Antibody recognition of 50S ribosomal protein L7

An arginine on a surface loop marks the site where an antibody Fv is modelled against 50S ribosomal protein L7 from an unclassified bacterium. The site also takes in a hydrophobic strand, the acidic loop that follows it, and part of a helix. All structures and changes in binding described here come from computation rather than experiment.

Target sequence: MSEVDNQKLLALLGLARRAGKLALGFSAVEQLVRKPGRTMVIAASDMGAAQKSKVQRFENLAGLVDDALTGRQMAAAFGREKLVIAGVNDPGFVKGIKKLLDAPSGGA

Starting Fv: VH: EVQLQESGAELMKPGASVKISCKATGYRFHVWYMEWIKQRPGHSLEWIGEILAVNGRAYYNEKVKGKVTFTADASSNTAYMQLSSLTSEDSAVYYCARGLGDYGYWGQGTTLTVSS VL: DIELTQSPATLSVTPGDSVSLSCRASQSVSTYLHWYQQKSHESPRLLIKYASTRMSGIPSRFSGSGSGTDFTLSINSVETEDFGVYFCQQDKNNRYTFGGGTKLDIK

Modelled complex:
């Protein structure tokens, strides 16, 4: 997982937020995973054990990315004092994240 | 490139148990579901279930409850499907596939023959 | 479970013919419907995802259409490499199901 890939992931999450499609924080993500469709969840790599236990209980995930961004990186990107989890269920943004994770080297 | 390599063909007796493996390369194994699909000769594809390796969460088709157990080993990028109490109804090709609803990558299939 | 009914069960055609394969769902799957091709002794191959999005590398003679409960895979000017079995599959509710398949045979 390269620094460039983390920047691309943050940029894509920023676009999702501007489009009104990004859930930020546990309460919003928990609400999102209960909706129809599959949710892509981004969890901070340095998340605490109790928080990890909550994430492990989520259903209907499109995927779970837990090794890309720290809580500090997520909080800074979205103007929060603390942020350890984000989610999106919009098919276009989910597809974009999957493609980013799937393209380890520049892709063709 | 994404590749899914399954273990070799199995010839088993009724009542036995078997464990089929699917080794993944070319992508981030632990953040994707591994899907398992059954196909009996001349029949359609049947979804057996899936496992998400990062949290070990598995979901099974109700038709296979008690028959199938999924596990995953993130250190070796390998998913496993164990079938127990084998009968002739379990004779089939078993595929692993990567996907979240659409299956773009498939293993080569593992042929299981249960001979009475 | 959402049942998918494919028709016809078998199509016998001459290369160059154009065909349409039907997949009908027992309840709406919106556009969460995918199409696969399986040739003899091979793994399935994803052709079309989300009803109409052709996968990279799939010839343009393949196209998909439909939403809700009625879906169609169209093959313009069938080629000899197209013979095999075609399956539809839904992912609306995370309890994925496949249709019974349509076998495309040479006449």
């Amino acid at each position: 997982m390269s620094e460039v890939d983390n920047q691309k992931l943050l940029a894509l999450l920023g676009l999702a937020r501007r489009a009104g499609k990004l859930a930020l924080g546990f309460s919003a993500v928990e609400q999102l995973v209960r909706k129809p469709g599959r949710t892509m969840v981004i969890a901070a790599s340095d998340m605490g054990a109790a928080q990890k236990s909550k994430v492990q209980r989520f259903e209907n995930l499109a995927g779970l990315v837990d090794d890309a961004l720290t809580g500090r990186q997520m909080a800074a990107a979205f103007g929060r004092e603390k942020l350890v989890i984000a989610g999106v269920n919009d098919p276009g943004f989910v597809k974009g994240i999957k493609k980013l994770l799937d393209a380890p080297s520049g892709g063709a | 490139e994404v590749q899914l390599q399954e273990s070799g063909a199995e010839l088993m007796k009724p009542g036995a148990s078997v464990k089929i493996s699917c080794k993944a390369t070319g992508y981030r194994f632990h953040v994707w579901y591994m899907e398992w699909i059954k196909q009996r000769p001349g029949h359609s594809l049947e979804w057996i279930g899936e496992i998400l390796a990062v949290n070990g969460r598995a979901y099974y088709n109700e038709k296979v409850k008690g028959k199938v157990t999924f596990t995953a080993d993130a250190s070796s990028n390998t998913a496993y499907m164990q079938l127990s109490s084998l009968t002739s109804e379990d004779s089939a090709v078993y595929y692993c596939a990567r996907g979240l609803g659409d299956y773009g990558y498939w293993g080569q299939g593992t042929t299981l023959t249960v001979s009475s | 479970d959402i049942e998918l009914t494919q028709s016809p069960a078998t199509l016998s055609v001459t290369p160059g013919d154009s065909v349409s394969l039907s997949c009908r769902a027992s309840q709406s799957v919106s556009t969460y419907l995918h199409w696969y091709q399986q040739k003899s002794h091979e793994s399935p191959r994803l052709l079309i995802k989300y009803a109409s999005t052709r996968m990279s590398g799939i010839p343009s003679r393949f196209s998909g259409s439909g939403s809700g409960t009625d879906f169609t895979l169209s093959i313009n000017s069938v080629e000899t490499e197209d013979f095999g079995v075609y399956f539809c599959q839904q992912d609306k509710n995370n309890r994925y199901t496949f249709g019974g398949g349509t076998k495309l045979d040479i006449k």

Binder residues are marked HC (heavy chain) or LC (light chain), and unmarked residues belong to the target. Numbering runs sequentially along each chain, without an antibody scheme. At the outset, HC E50 forms a salt bridge with the loop arginine, R38, while HC R28, HC R57 and HC R98 pair with D67, E59 and D102, respectively. HC H30 hydrogen-bonds to D67, HC V31 and HC V54 rest on L64, and HC L52 lies against L61.

Round 1. With HC R28G and LC Y32W, the binder is expected to bind less tightly than the starting design, which is retained. HC R28 contacts M1 as well as D67, whereas LC Y32 only grazes P91. The variant cannot be placed reliably. Removing the salt bridge is a plausible cause, but the two substitutions are not separated.

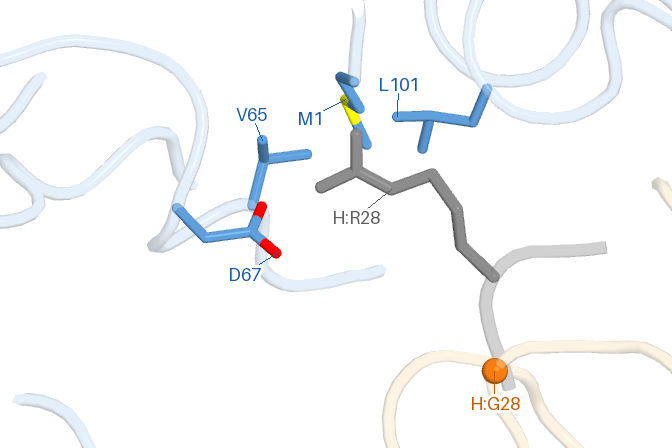
HC R28G near M1, V65, D67 and L101, with the old side chain gray, the new one orange and target residues blue. Throughout, dashed lines are the polar contacts of just the one model drawn; the text follows the consensus of the predictions, so the two can differ.

Round 2. Swapping in HC R57K gives a stronger predicted binder, which becomes the current lead. The lysine, in CDR-H2, preserves the packing and salt bridge with E59 and adds contact with the target's own R57. Its smaller charged group may fit this loop more easily.

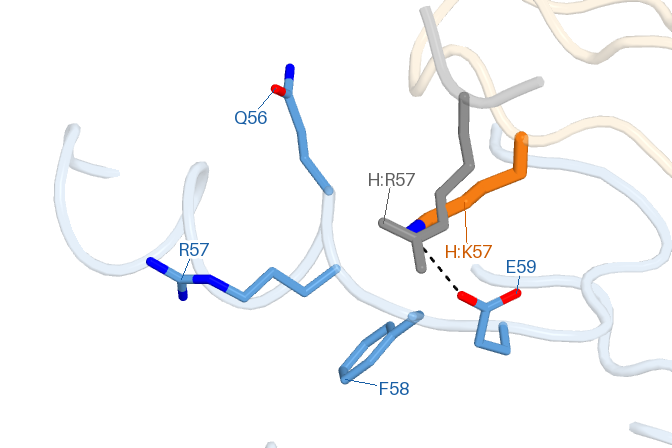
HC R57K beside target Q56, R57, F58 and E59.

Round 3. Predicted binding by the HC H30L variant falls far behind that of the current lead. In the lead, this CDR-H1 histidine hydrogen-bonds to D66. A leucine side chain cannot do so, and no dependable pose emerges, suggesting that nothing compensates in this background.

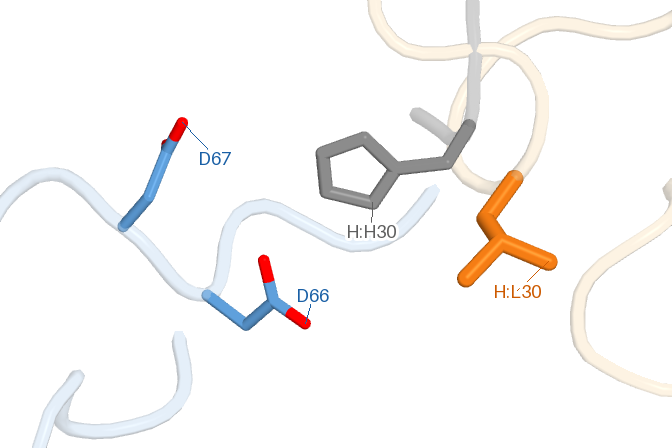
HC H30L near D66 and D67.

Round 4. After HC V54I, binding is predicted to be reduced. Both side chains reach L64 from CDR-H2. HC N55 gains a hydrogen bond to the F58 backbone, but HC K57 loses contact with target R57. The extra carbon may be awkward to accommodate against the strand.

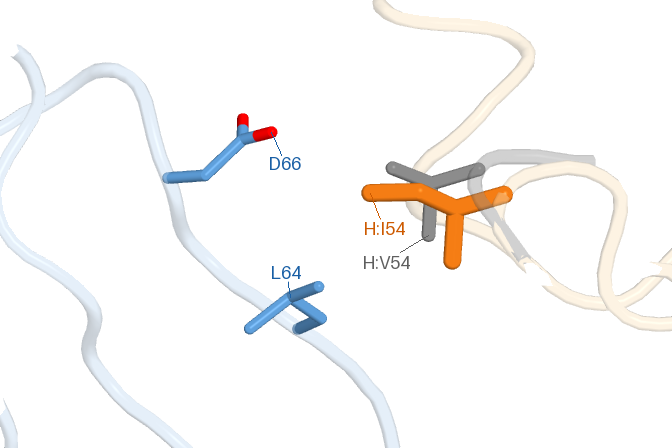
HC V54I beside L64 and D66.

Round 5. Judged against the current lead, the variant with HC H30L and HC V54A has a far firmer predicted hold, and both substitutions are carried forward. HC L30 gives up the histidine's bond to D66, instead packing against L64 and forming a backbone-to-backbone hydrogen bond with it. HC A54 still touches L64. HC V31 gains contact with L101, HC L52 with G63 and HC N55 with the F58 backbone, while HC W32, HC K57 and HC Y59 lose contacts. Since HC H30L alone fares poorly, the smaller alanine probably makes room for the leucine to settle on the strand, although HC V54A is not tested alone.

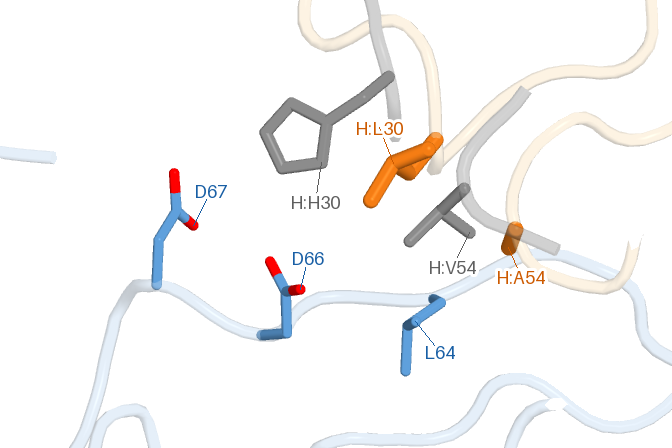
HC H30L and HC V54A with L64, D66 and D67.

Round 6. With HC L30F, the binder is expected to bind much less tightly. Phenylalanine lies on D66, abandoning both the packing and the backbone bond at L64. HC V31 also leaves L101, and HC L52 leaves G63. The ring appears too bulky for the close approach that leucine allows.

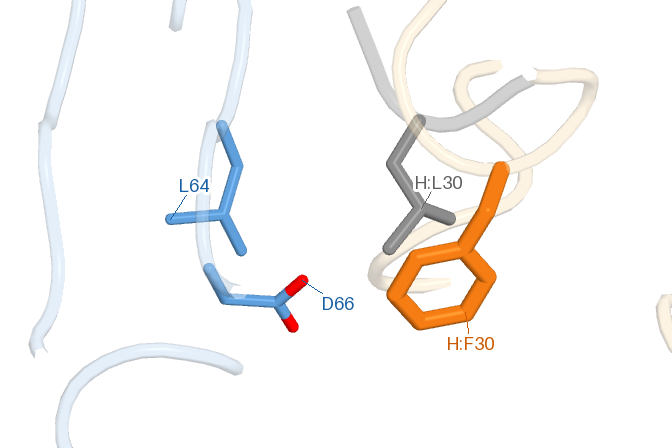
HC L30F beside L64 and D66.

Round 7. Introducing HC L30F together with HC N55F yields a far weaker predicted binder. In the lead, HC N55 bonds to the F58 backbone and touches L61, and a phenyl ring offers no equivalent hydrogen bond. The variant has no reliable pose, and because HC L30F is already damaging, the effect of HC N55F remains unknown.

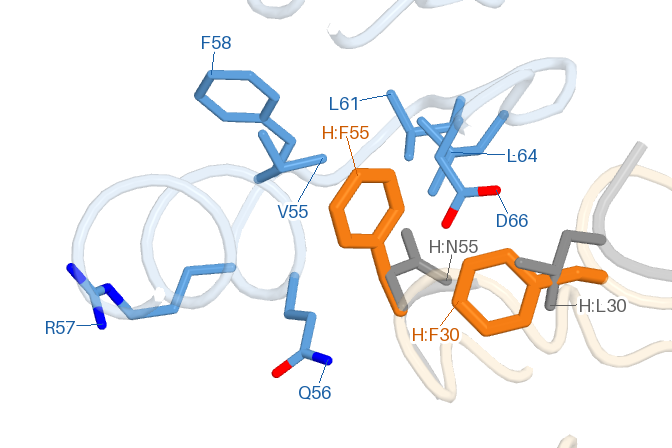
HC L30F and HC N55F, laid onto the earlier design's pose, near Q56, F58, L61, L64 and D66.

Round 8. Computed binding by the HC L52S variant trails that of the current lead by a wide margin. The CDR-H2 leucine covers L61 and G63. Serine is probably too small and polar to bury this surface, though the variant's placement is uncertain.

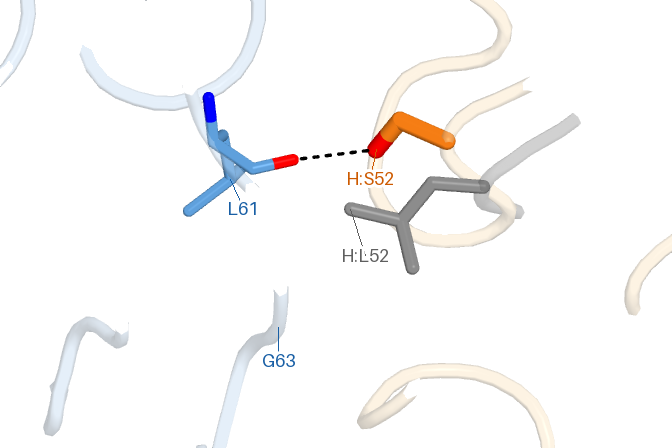
HC L52S beside L61 and G63.

Round 9. Binding after HC V31L is predicted to drop sharply. The valine fits against V65 and L101, between the target's strand and helix. Leucine is also hydrophobic but reaches farther and may overfill the space, although no trustworthy pose is available to confirm this.

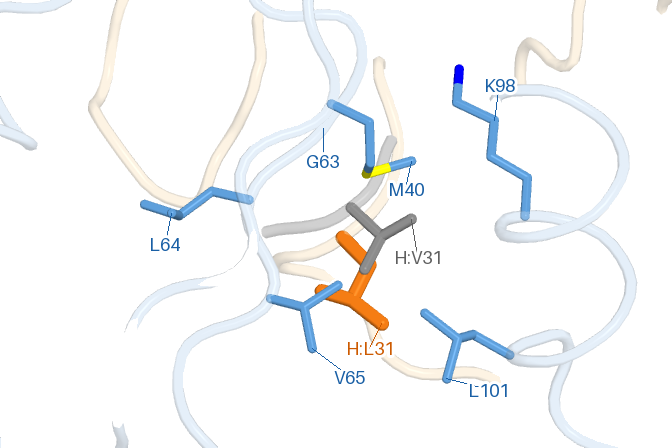
HC V31L among M40, G63, L64, V65, K98 and L101.

Round 10. Relative to the current lead, the modelled hold of the HC L30E variant is far looser. Its bound geometry is unresolved, but glutamate would replace the hydrophobic partner of L64 with a negative charge near D66 and D67, where repulsion is likely.

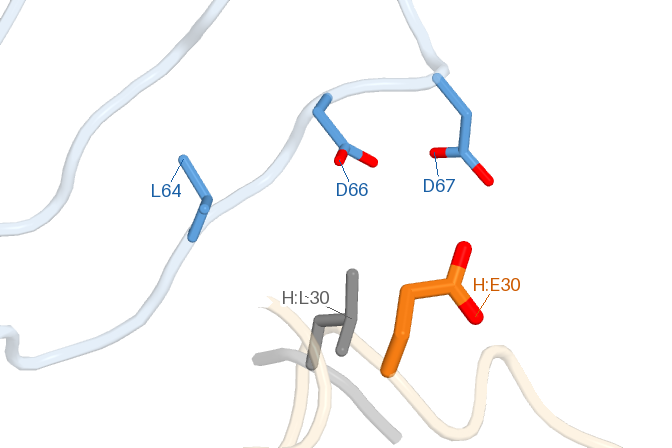
HC L30E near L64, D66 and D67.

Round 11. With HC R28E, the binder is expected to bind far less tightly. The CDR-H1 arginine lies along M1 and forms a salt bridge with D67. Reversing its charge presumably turns attraction into repulsion, and the variant finds no convincing pose.

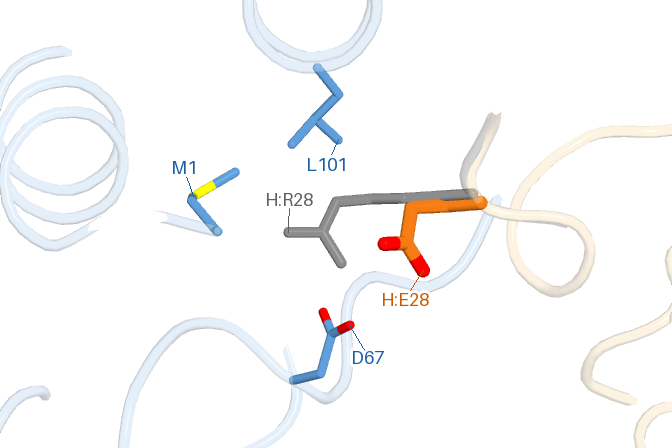
HC R28E, laid onto the earlier design's pose, near M1, D67 and L101.

Round 12. Swapping in HC L30V leaves a much weaker predicted binder. The leucine's packing and backbone bond at L64 give way to an ill-defined complex. Valine is shorter and branches nearer the backbone, so this position seems to require a particular shape as well as hydrophobicity.

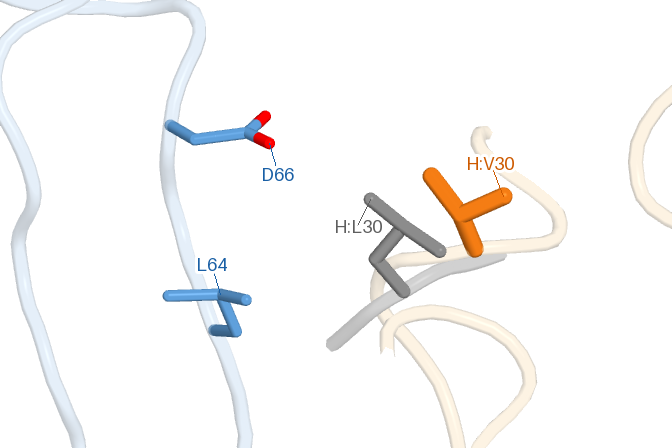
HC L30V beside L64 and D66.

Round 13. Predicted binding by the LC Y96R variant surpasses that of the current lead, and the substitution is kept. Neither residue at this CDR-L3 position makes a persistent target contact. HC Y59 gains a hydrogen bond to the E59 backbone, so the benefit may be indirect, but the contacts do not show how it arises.

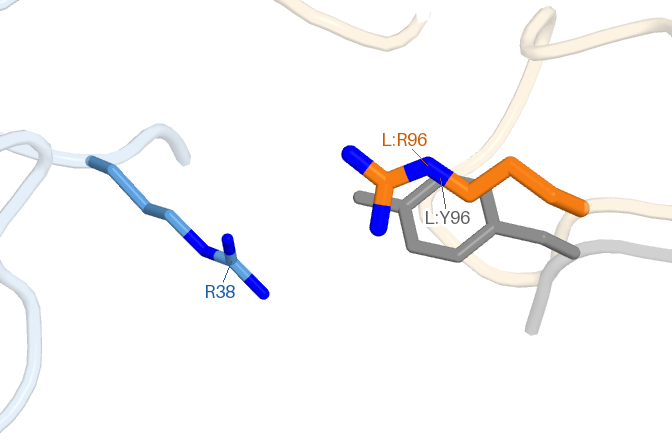
LC Y96R near R38.

Round 14. After HC L52Y, computed binding is greatly reduced. Tyrosine retains contact with G63 but loses L61, and the binder shifts. CDR-H1 gains hydrogen bonds to K98 and D102 on the helix, while HC R28 parts from M1 and D67 and HC L30 loses its backbone bond to L64. The larger ring seems to lever the binder away from the strand.

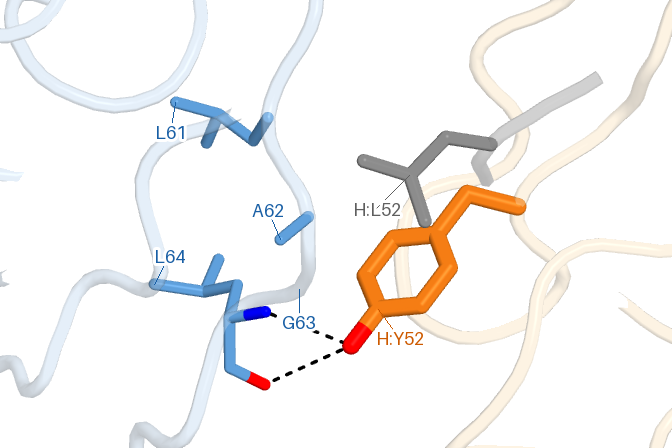
HC L52Y beside L61, A62, G63 and L64.

Round 15. Compared with the current lead, the HC Y103T variant has a firmer predicted hold and replaces it. The CDR-H3 tyrosine has no consistent target contact, and threonine only brushes D102. LC N94 gains packing against R38 as HC L100 loses it against K98. Removing the ring may let the interface settle, though the contacts give no clear explanation.

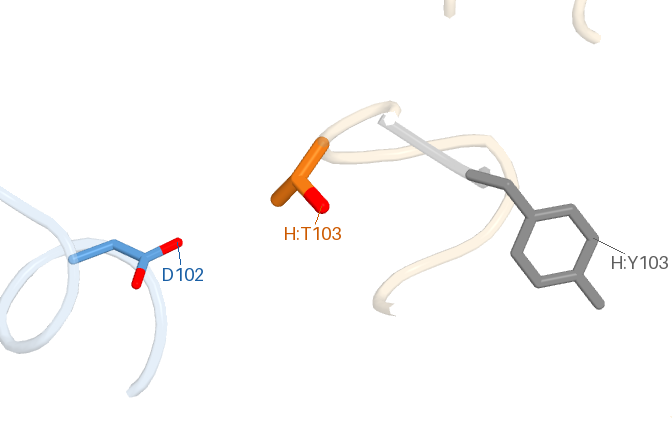
HC Y103T near D102, with the old binder laid onto the new pose.

Round 16. With HC Y27S, the binder is expected to bind much less tightly. Either residue only skims D102, yet HC L30 loses both interactions with L64 and HC N55 leaves L61. New contacts from HC K57 and HC Y59 evidently do not compensate. The tyrosine may support the CDR-H1 conformation that meets the strand.

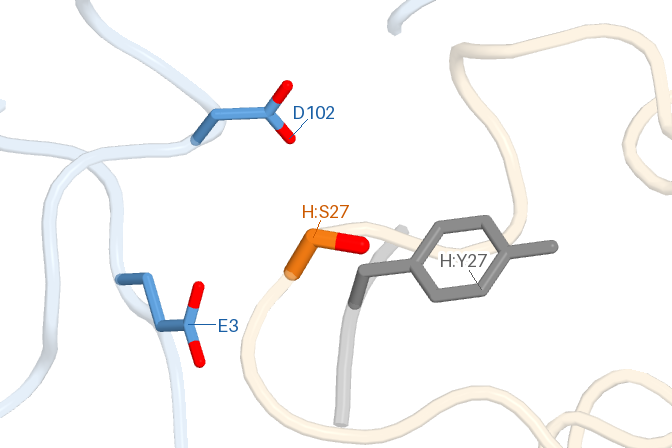
HC Y27S near E3 and D102.

Round 17. Introducing HC L52N and LC Y50W produces a far weaker predicted binder. A polar amide replaces the leucine over L61 and G63, and a larger ring replaces the CDR-L2 tyrosine against K95. No reliable pose results. Loss of the leucine would fit rounds 8 and 14, but the tryptophan may also contribute.

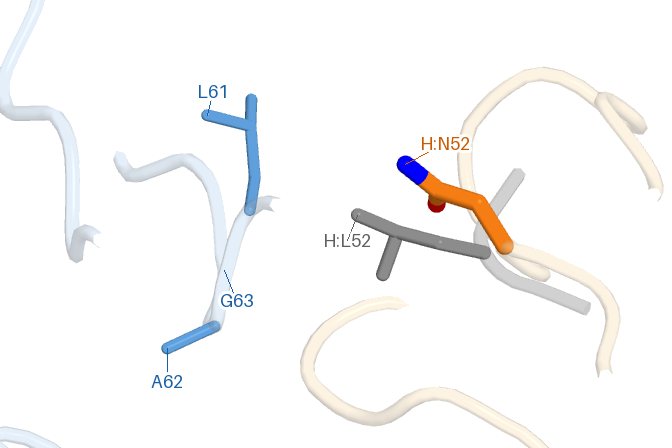
HC L52N beside L61, A62 and G63.

The best design overall is the lead from round 15. It carries HC H30L, HC V54A, HC R57K, HC Y103T and LC Y96R, and is predicted to bind far more tightly than the starting Fv, through a confidently modelled interface.

Final Fv: VH: EVQLQESGAELMKPGASVKISCKATGYRFLVWYMEWIKQRPGHSLEWIGEILAANGKAYYNEKVKGKVTFTADASSNTAYMQLSSLTSEDSAVYYCARGLGDTGYWGQGTTLTVSS VL: DIELTQSPATLSVTPGDSVSLSCRASQSVSTYLHWYQQKSHESPRLLIKYASTRMSGIPSRFSGSGSGTDFTLSINSVETEDFGVYFCQQDKNNRRTFGGGTKLDIK

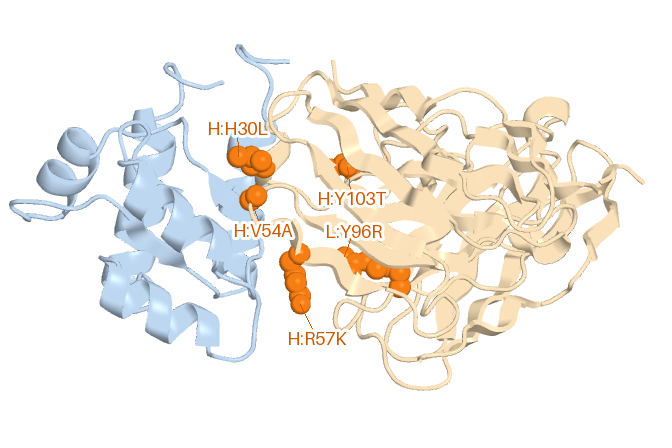
The final complex, with the target pale blue, the binder pale orange and side chains that differ from the start as orange spheres.

The predictions favor a binder whose CDR-H1 and CDR-H2 fit closely around L61 to V65. Leucine at HC 30, accompanied by alanine at HC 54, supplies packing and a backbone bond at L64. Valine at HC 31 spans V65 and L101, leucine at HC 52 covers L61 and G63, and tyrosine at HC 27 appears to support the arrangement. HC Y33, HC N55 and HC Y59 add hydrogen bonds to the target backbone, although their contributions are not isolated.

Around this core, the favored design pairs HC R28 with D67, HC E50 with R38 and HC R98 with D102. Lysine at HC 57, threonine at HC 103 and arginine at LC 96 also improve predicted binding, the last despite lying near the like charge of R38. The models argue against acidic residues at HC 28 or HC 30, larger side chains at HC 31 or HC 54, and exchanging the leucines at HC 30 and HC 52 for smaller, polar or aromatic residues.